# Designing a minibinder for a Polaribacter secretion system C-terminal sorting domain-containing protein

Target sequence: MKTTIKKTLLVALMFGTLLGYAKETTEPTNIVESKRVKVEFNAVKKGQTITIKDENGITIYKNEIQKNGTYSKIFDLSALKNGNYTAELNKDFEILIKSFSIKNNVVTFLGNTPKVFKPVVRTEDNMLLVSKIAFNNQSLKVVLYYEDDVIFTETLNGGSVLNRVYKLSENYSGKYKVIIYTDNRIYVNDFKI

Starting binder: MKRSKEVKIESSTYLRILKEILLPRLQAALEDAEENGDPELPRQFAKAILEVEREIKEIEKQQ

The two are predicted to dock like this:
Amino acid sequence: MKTTIKKTLLVALMFGTLLGYAKETTEPTNIVESKRVKVEFNAVKKGQTITIKDENGITIYKNEIQKNGTYSKIFDLSALKNGNYTAELNKDFEILIKSFSIKNNVVTFLGNTPKVFKPVVRTEDNMLLVSKIAFNNQSLKVVLYYEDDVIFTETLNGGSVLNRVYKLSENYSGKYKVIIYTDNRIYVNDFKI
Amino acid sequence: MKRSKEVKIESSTYLRILKEILLPRLQAALEDAEENGDPELPRQFAKAILEVEREIKEIEKQQ
Repeated sequence: MKTTIKKTLLVALMFGTLLGYAKETTEPTNIVESKRVKVEFNAVKKGQTITIKDENGITIYKNEIQKNGTYSKIFDLSALKNGNYTAELNKDFEILIKSFSIKNNVVTFLGNTPKVFKPVVRTEDNMLLVSKIAFNNQSLKVVLYYEDDVIFTETLNGGSVLNRVYKLSENYSGKYKVIIYTDNRIYVNDFKI
Repeated sequence: MKRSKEVKIESSTYLRILKEILLPRLQAALEDAEENGDPELPRQFAKAILEVEREIKEIEKQQ
């Protein structure tokens, strides 16, 4: 346990038995704070989403950011099972992750989890551009649909950045969907030509 | 069911995308990571930039 009785707490402790021993035991406050966790992300933008997931990847909380700036929310975790959890900020091009554990109503942050870089999908005319930052040797599986039929699939791997430009037939206007599997996540992009 | 022959891997546009879109974004990401003091991302982005630059040069040699 950190003896961070901060300088002020140390002074309070020196006099606490005479003036207010209960004040020295900020332990009740710490216990309340231990049942609650503050999840904070800086520089958020309206439209991004915050999720909390359990260790099996099941979303147990989801909310959309309503205002730009700093997101800060205190969660009451007393109803959750012991285990490992992640708080995720889903941004345009990346996912920020804060991992924590719950054990006997105590929340412990597990340090920084590397951010996840989302695949980038763009269309220009009949060209489909796919790019993925893959610093942890991730693969990138691309599945392309035309009018609900699979017309192409490919798995990329073996680089720090995985890139492809696909040329689609100009003779097949209509609805396309590309589904990308990477980082044990699924990304869906619909477009028309 | 439609066949994959209607989807081709395109290489001439690929070079343009590497030079005009990917490299600038990687450089901006490197600068952002440096500004934020990230312990590892600057090195990883720098490596990625070198990989992409190398790929560009290889493609240009074959034109």

All structures and effects described here are computed, and none has been measured experimentally.

## Trial 1: I17G/L22Y

In the binder's first helix, I17 packs against target L129 and L22 against target V161. When I17G/L22Y is applied, predicted binding weakens sharply. No reliable pose emerges. Glycine removes a hydrophobic side chain and may destabilize the helix, while tyrosine may crowd its site. The parent sequence, the best design so far, is kept.

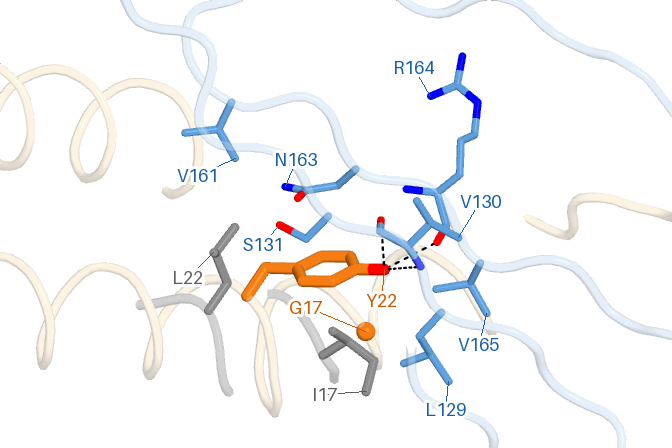
I17G and L22Y near target L129 and V161, with old side chains gray, new ones orange and target residues blue. The close-ups each come from a single predicted structure, whose polar contacts are dashed; a bond that most other predictions lack is treated as absent in the text.

## Trial 2: R3K/I17Y

Binder R3, in the N-terminal loop, grazes target I151, and I17 rests on target L129. R3K/I17Y seems to hurt predicted binding and is dropped. Y17 adds target N163 and a hydrogen bond to target S131, but binder E6 leaves target Y172. The larger ring may gain locally at a cost elsewhere.

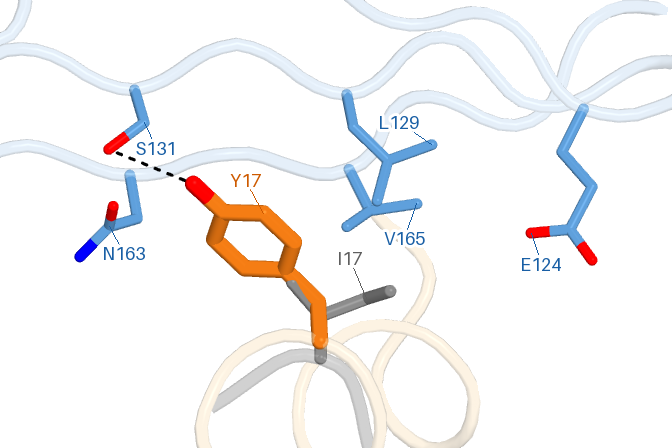
I17Y beside target L129, S131 and N163.

## Trial 3: K2S/E10P

Binder K2 brushes target V150 and I151. E10 lies against target M127, V165 and K167, forming a backbone hydrogen bond with V165. Predicted binding after K2S/E10P is much weaker, with no dependable pose. Proline lacks an amide hydrogen and may disrupt this backbone pairing.

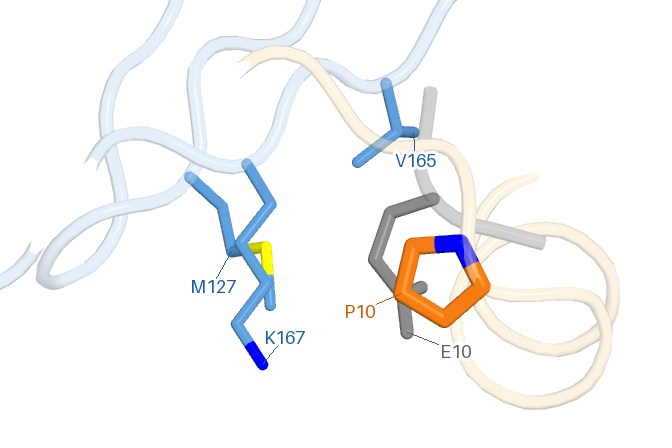
E10P laid onto the parent's pose, near target M127, V165 and K167.

## Trial 4: V7L/F45L

Binder V7 nestles among target L144, I151, F152, Y166 and L168. F45, in the second helix, meets target F117, I133 and F135. Consider V7L/F45L, which greatly worsens predicted binding. The model finds no convincing arrangement. Leucine preserves hydrophobicity at both sites, so shape probably matters at one or both.

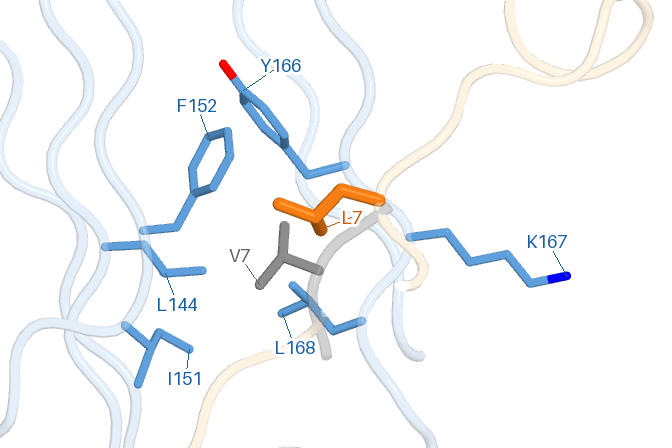
V7L among target L144, I151, F152, Y166 and L168.

## Trial 5: E10P/Q44F

Binder E10 pairs with the backbone of target V165, and Q44 leans on target F135. With E10P/Q44F in place, the binder is predicted to fall far below the parent sequence. Its placement is again uncertain. A second failure involving E10P casts suspicion on proline and leaves Q44F hard to judge.

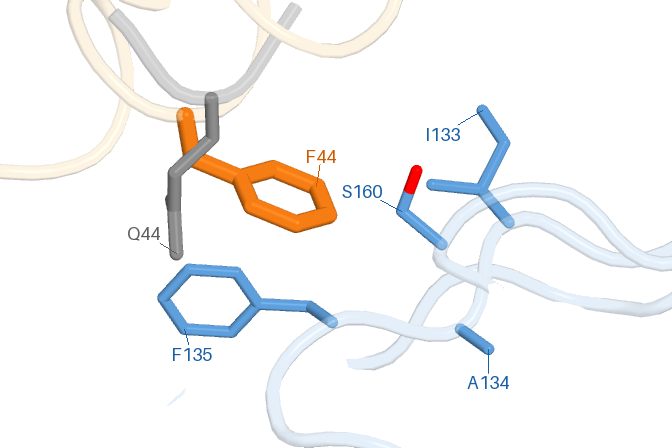
Q44F near target I133 and F135.

## Trial 6: S4N/V7F

Binder S4 forms a backbone hydrogen bond with target I151, near the hydrophobic cluster around binder V7. S4N/V7F seems to diminish predicted affinity greatly. The pose shifts, N4 loses the bond, and F7 retains only target F152, Y166 and L168. The ring may be too bulky for valine's place.

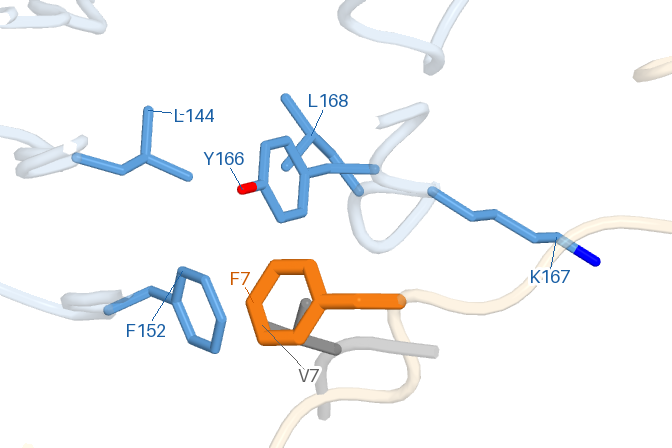
V7F near target F152, Y166 and L168, with the old binder laid onto the new pose.

## Trial 7: M1W/L18F

Binder M1 has no lasting contact, and L18 only skims target N163. When M1W/L18F is applied, binding is predicted to weaken greatly. Neither new ring engages the target steadily. Binder Y14 leaves target N163, and binder D32 approaches the like-charged target E94, so the harm may be indirect.

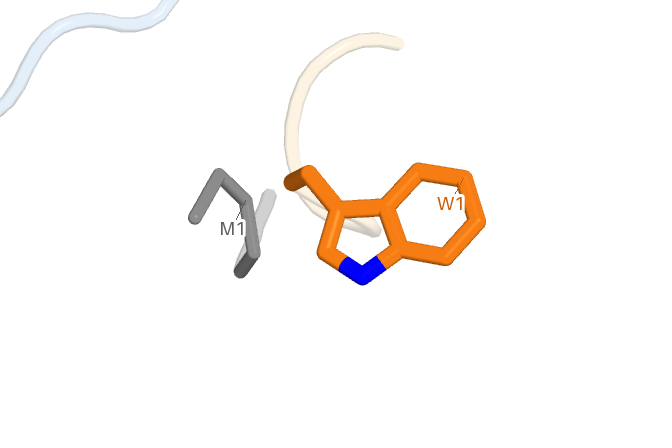
M1W, with the old binder laid onto the new pose and no target residue close enough to draw.

## Trial 8: K2F/E10M

Binder K2 lies at the fringe of the interface, while E10 contacts target M127, V165 and K167. K2F/E10M appears very damaging to predicted binding. F2 reaches target Y146, I151, S169, Y172 and Y176. M10 keeps the backbone bond but loses target M127, and binder V7 leaves target I151. The new packing may compete with existing contacts.

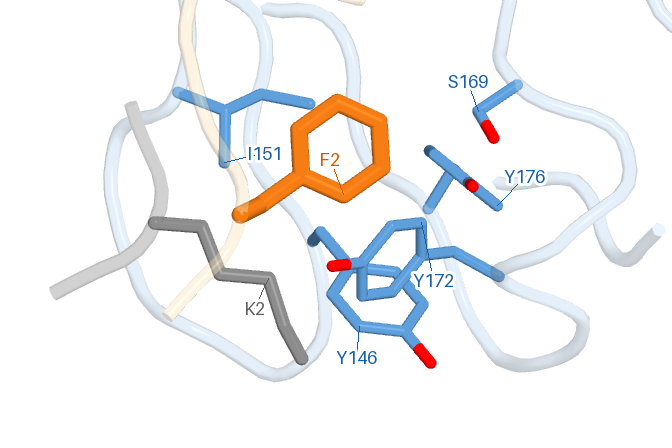
K2F among target Y146, I151, Y172 and Y176.

## Trial 9: I9L/L26V

Binder I9 packs against target R164 and Y166, and L26 against target V161. Predicted binding after I9L/L26V is far weaker. L9 merely grazes target V165, and V26 makes no steady contact. Altered branching at position 9 and shorter reach at 26 could each contribute.

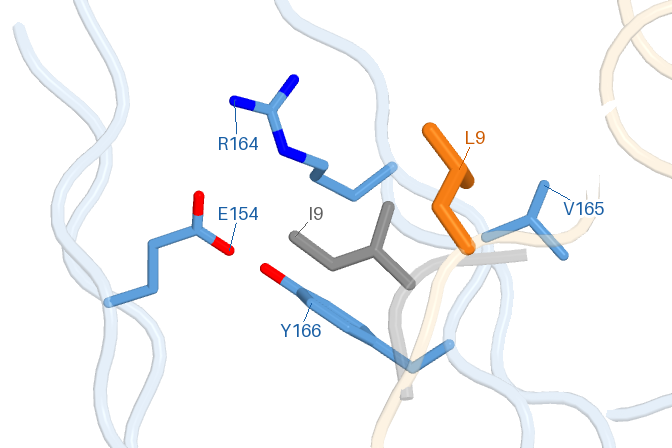
I9L near target R164, V165 and Y166.

## Trial 10: K8F/F45L

Binder K8 pairs with the backbone of target K167, and F45 spans target F117, I133 and F135. Consider K8F/F45L, which lowers predicted affinity sharply. The binder shifts, F8 loses the backbone bond, and L45 keeps only target F135. Leucine seems too small to span this patch, although F45L is never tested alone.

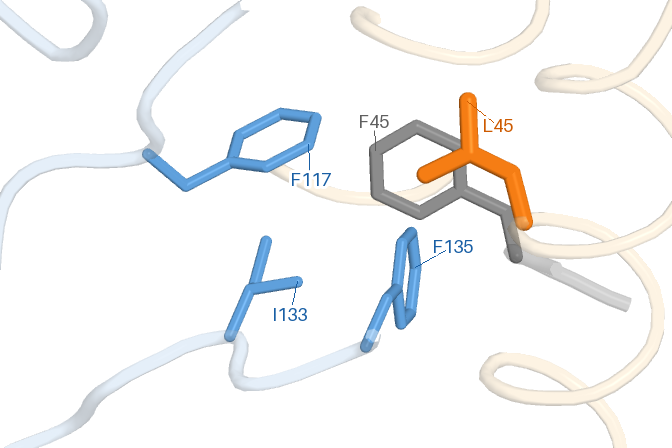
F45L beside target F117, I133 and F135.

## Trial 11: M1H/V7Y

Binder M1 has no regular partner, whereas V7 occupies the hydrophobic cluster around target F152. With M1H/V7Y in place, the binder is predicted to underperform the parent sequence. H1 stays unengaged, and Y7 retains only target F152 and Y166. All three larger replacements for V7 accompany losses, suggesting limited room in this pose.

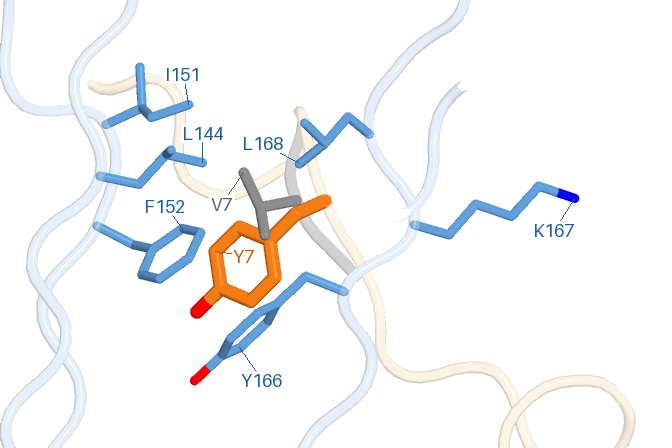
V7Y near target L144, I151, F152 and Y166.

## Trial 12: R16Y/N36D

Binder R16 forms a salt bridge with target E124, while N36, at the end of the first helix, has no steady contact. R16Y/N36D seems to enhance predicted affinity greatly and becomes the parent sequence.

Y16 has no stable partner, and D36 touches target A43. The pose shifts: binder I9 and I17 gain target V165, binder T13 gains target M127, and binder E6 releases target S169 and Y172. Repositioning may explain the gain better than either side chain's own contacts.

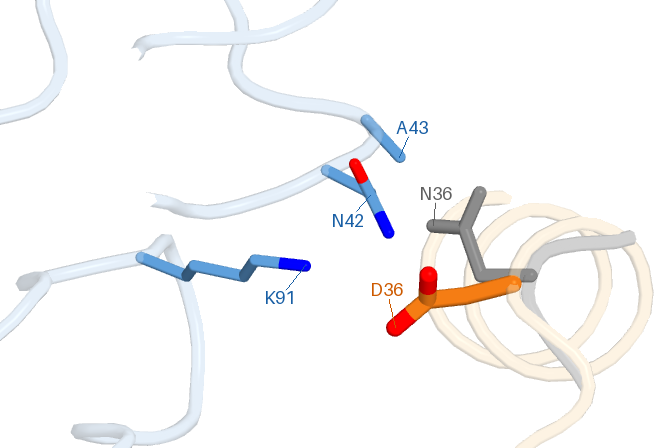
N36D near target A43 and K91, with the old binder laid onto the new pose.

## Trial 13: R25Y/L26F

In the new pose, binder R25 forms a salt bridge with target D92 and touches target F93, but also lies against the positive target R122. Binder L26 contacts target F93. When R25Y/L26F is applied, binding is predicted to strengthen, and both mutations are carried forward.

Y25 packs against target F93 and V120, while F26 reaches target V120, I133 and V161. Binder I21 also gains target R122 and L129. Broader hydrophobic coverage and relief of charge repulsion probably outweigh the lost salt bridge.

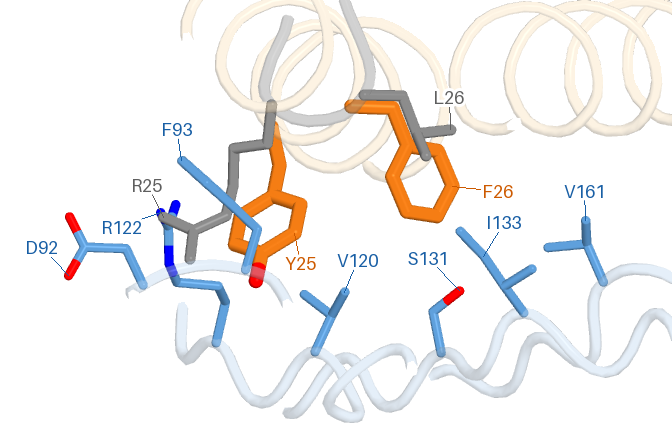
R25Y and L26F near target F93, V120, R122, I133 and V161.

## Trial 14: E6D/F26I

Binder E6 now lacks a steady partner, while F26 bridges target V120, I133 and V161. E6D/F26I seems to hurt predicted binding badly, so the parent sequence stands. No credible pose results. The lost ring is the likelier cause, since isoleucine has less reach across this patch.

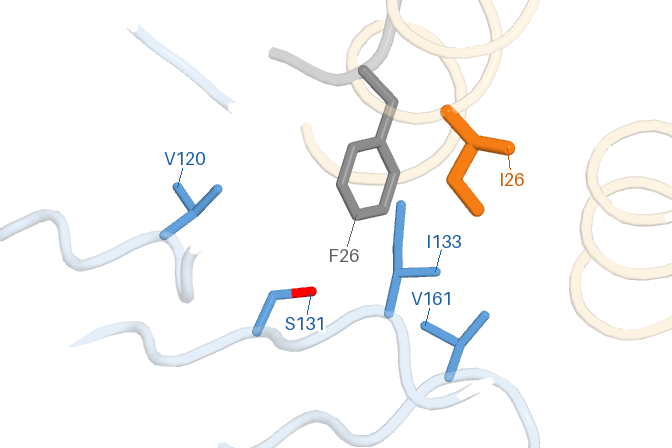
F26I near target V120, I133 and V161.

## Trial 15: Y25K/D36N

Binder Y25 rests on target F93 and V120. D36 touches target A43 and, in this parent sequence, forms salt bridges with target K45 and K91. Predicted binding after Y25K/D36N is weaker, and the pair is discarded. K25 keeps the packing partners but returns a positive charge near target R122, while N36 loses both salt bridges. Either change could contribute.

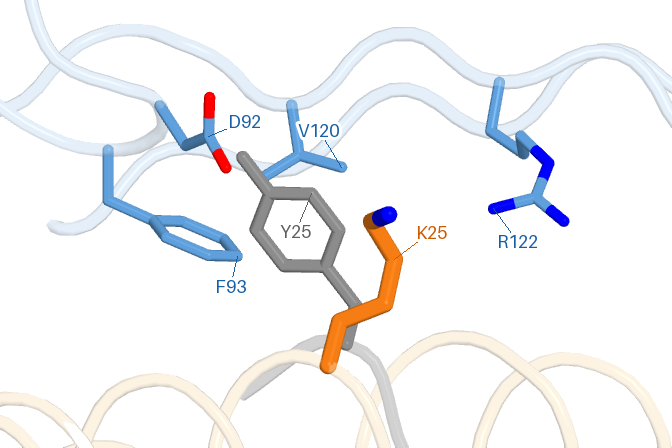
Y25K near target F93, V120 and R122.

## Trial 16: Y14V/D36V

Binder Y14 packs against target V165, and D36 pairs with the two target lysines. Consider Y14V/D36V, which leaves predicted binding about the same and is not adopted. V14 only brushes target V165, and V36 keeps target A43 without the salt bridges. Those bridges thus appear dispensable here, which points toward K25 as the liability in the previous trial.

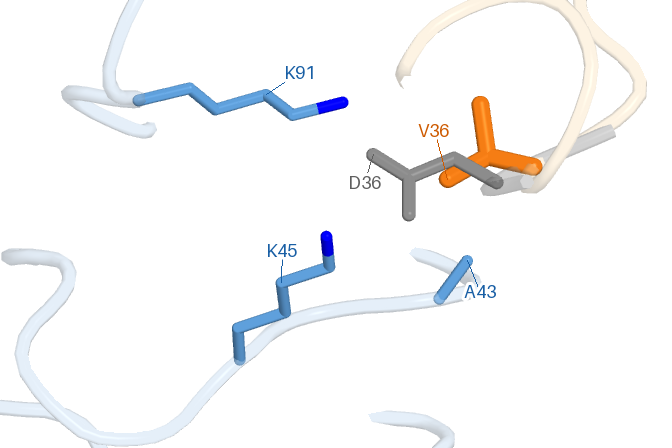
D36V near target A43, K45 and K91.

## Trial 17: E6D/K47R

Binder E6 is unengaged, and K47, in the second helix, lies against target F135. With E6D/K47R in place, the binder is predicted to roughly match the parent sequence, which is retained. D6 grazes target Y166, and R47 preserves the contact with target F135. Tolerance of E6D here further implicates F26I in trial 14.

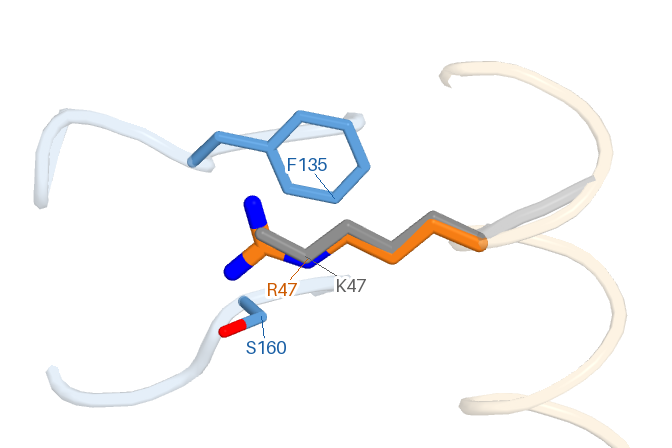
K47R near target F135 and S160.

## Trial 18: Y14Q/A29F

Binder Y14 contacts target V165, and A29 sits against target F93. Y14Q/A29F seems to diminish predicted affinity sharply and is rejected. Both new residues keep those partners, but the pose shifts, separating binder I17 from target E124 and binder I21 from target L129. Phenylalanine may push the helix away where alanine fits closely, though Q14 could share the blame.

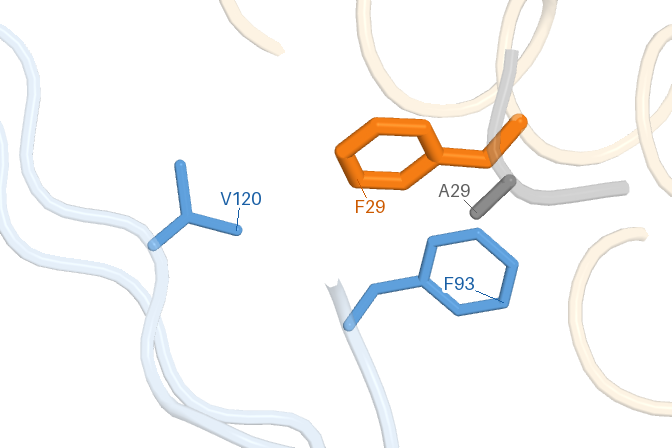
A29F near target F93 and V120.

## The final design

The best design comes from trial 13 and carries R16Y/R25Y/L26F/N36D. It is predicted to bind far better than the starting binder, with a confidently modelled interface.

Final binder: MKRSKEVKIESSTYLYILKEILLPYFQAALEDAEEDGDPELPRQFAKAILEVEREIKEIEKQQ

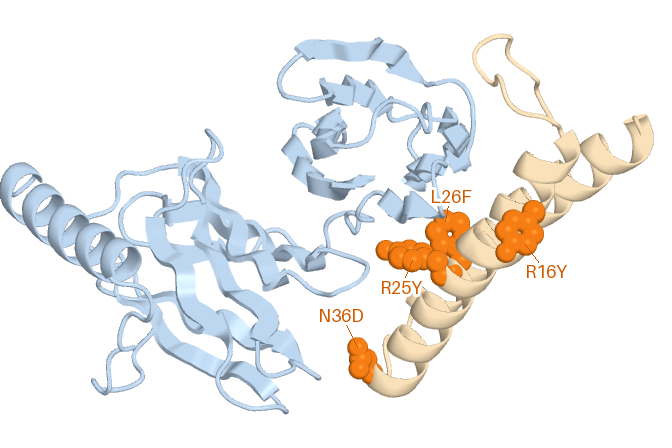
The final complex, with the target pale blue, the binder pale orange and side chains that differ from the start as orange spheres.

## What this target wants

The predictions favor hydrophobic coverage of the target's strands. Binder I9, I17, I21 and L22 supply aliphatic packing around target V165, L129 and V120. Aromatic Y25 and F26 cover target F93, V120, I133 and V161, while binder F45 meets target F117 and I133. Small A29 appears to suit the close approach to target F93.

Acidic binder residues 32, 36, 38 and 40 complement target K45, K91 and K115, although the charge at 36 seems optional. Binder position 47 appears to accept lysine or arginine.

The predictions discourage a positive charge at binder position 25, smaller side chains at 26 or 45, and bulk at 29. In the starting pose, they also disfavor enlarging binder V7, proline at 10, and glycine or tyrosine at 17. Because every trial pairs two mutations, these preferences remain inferences.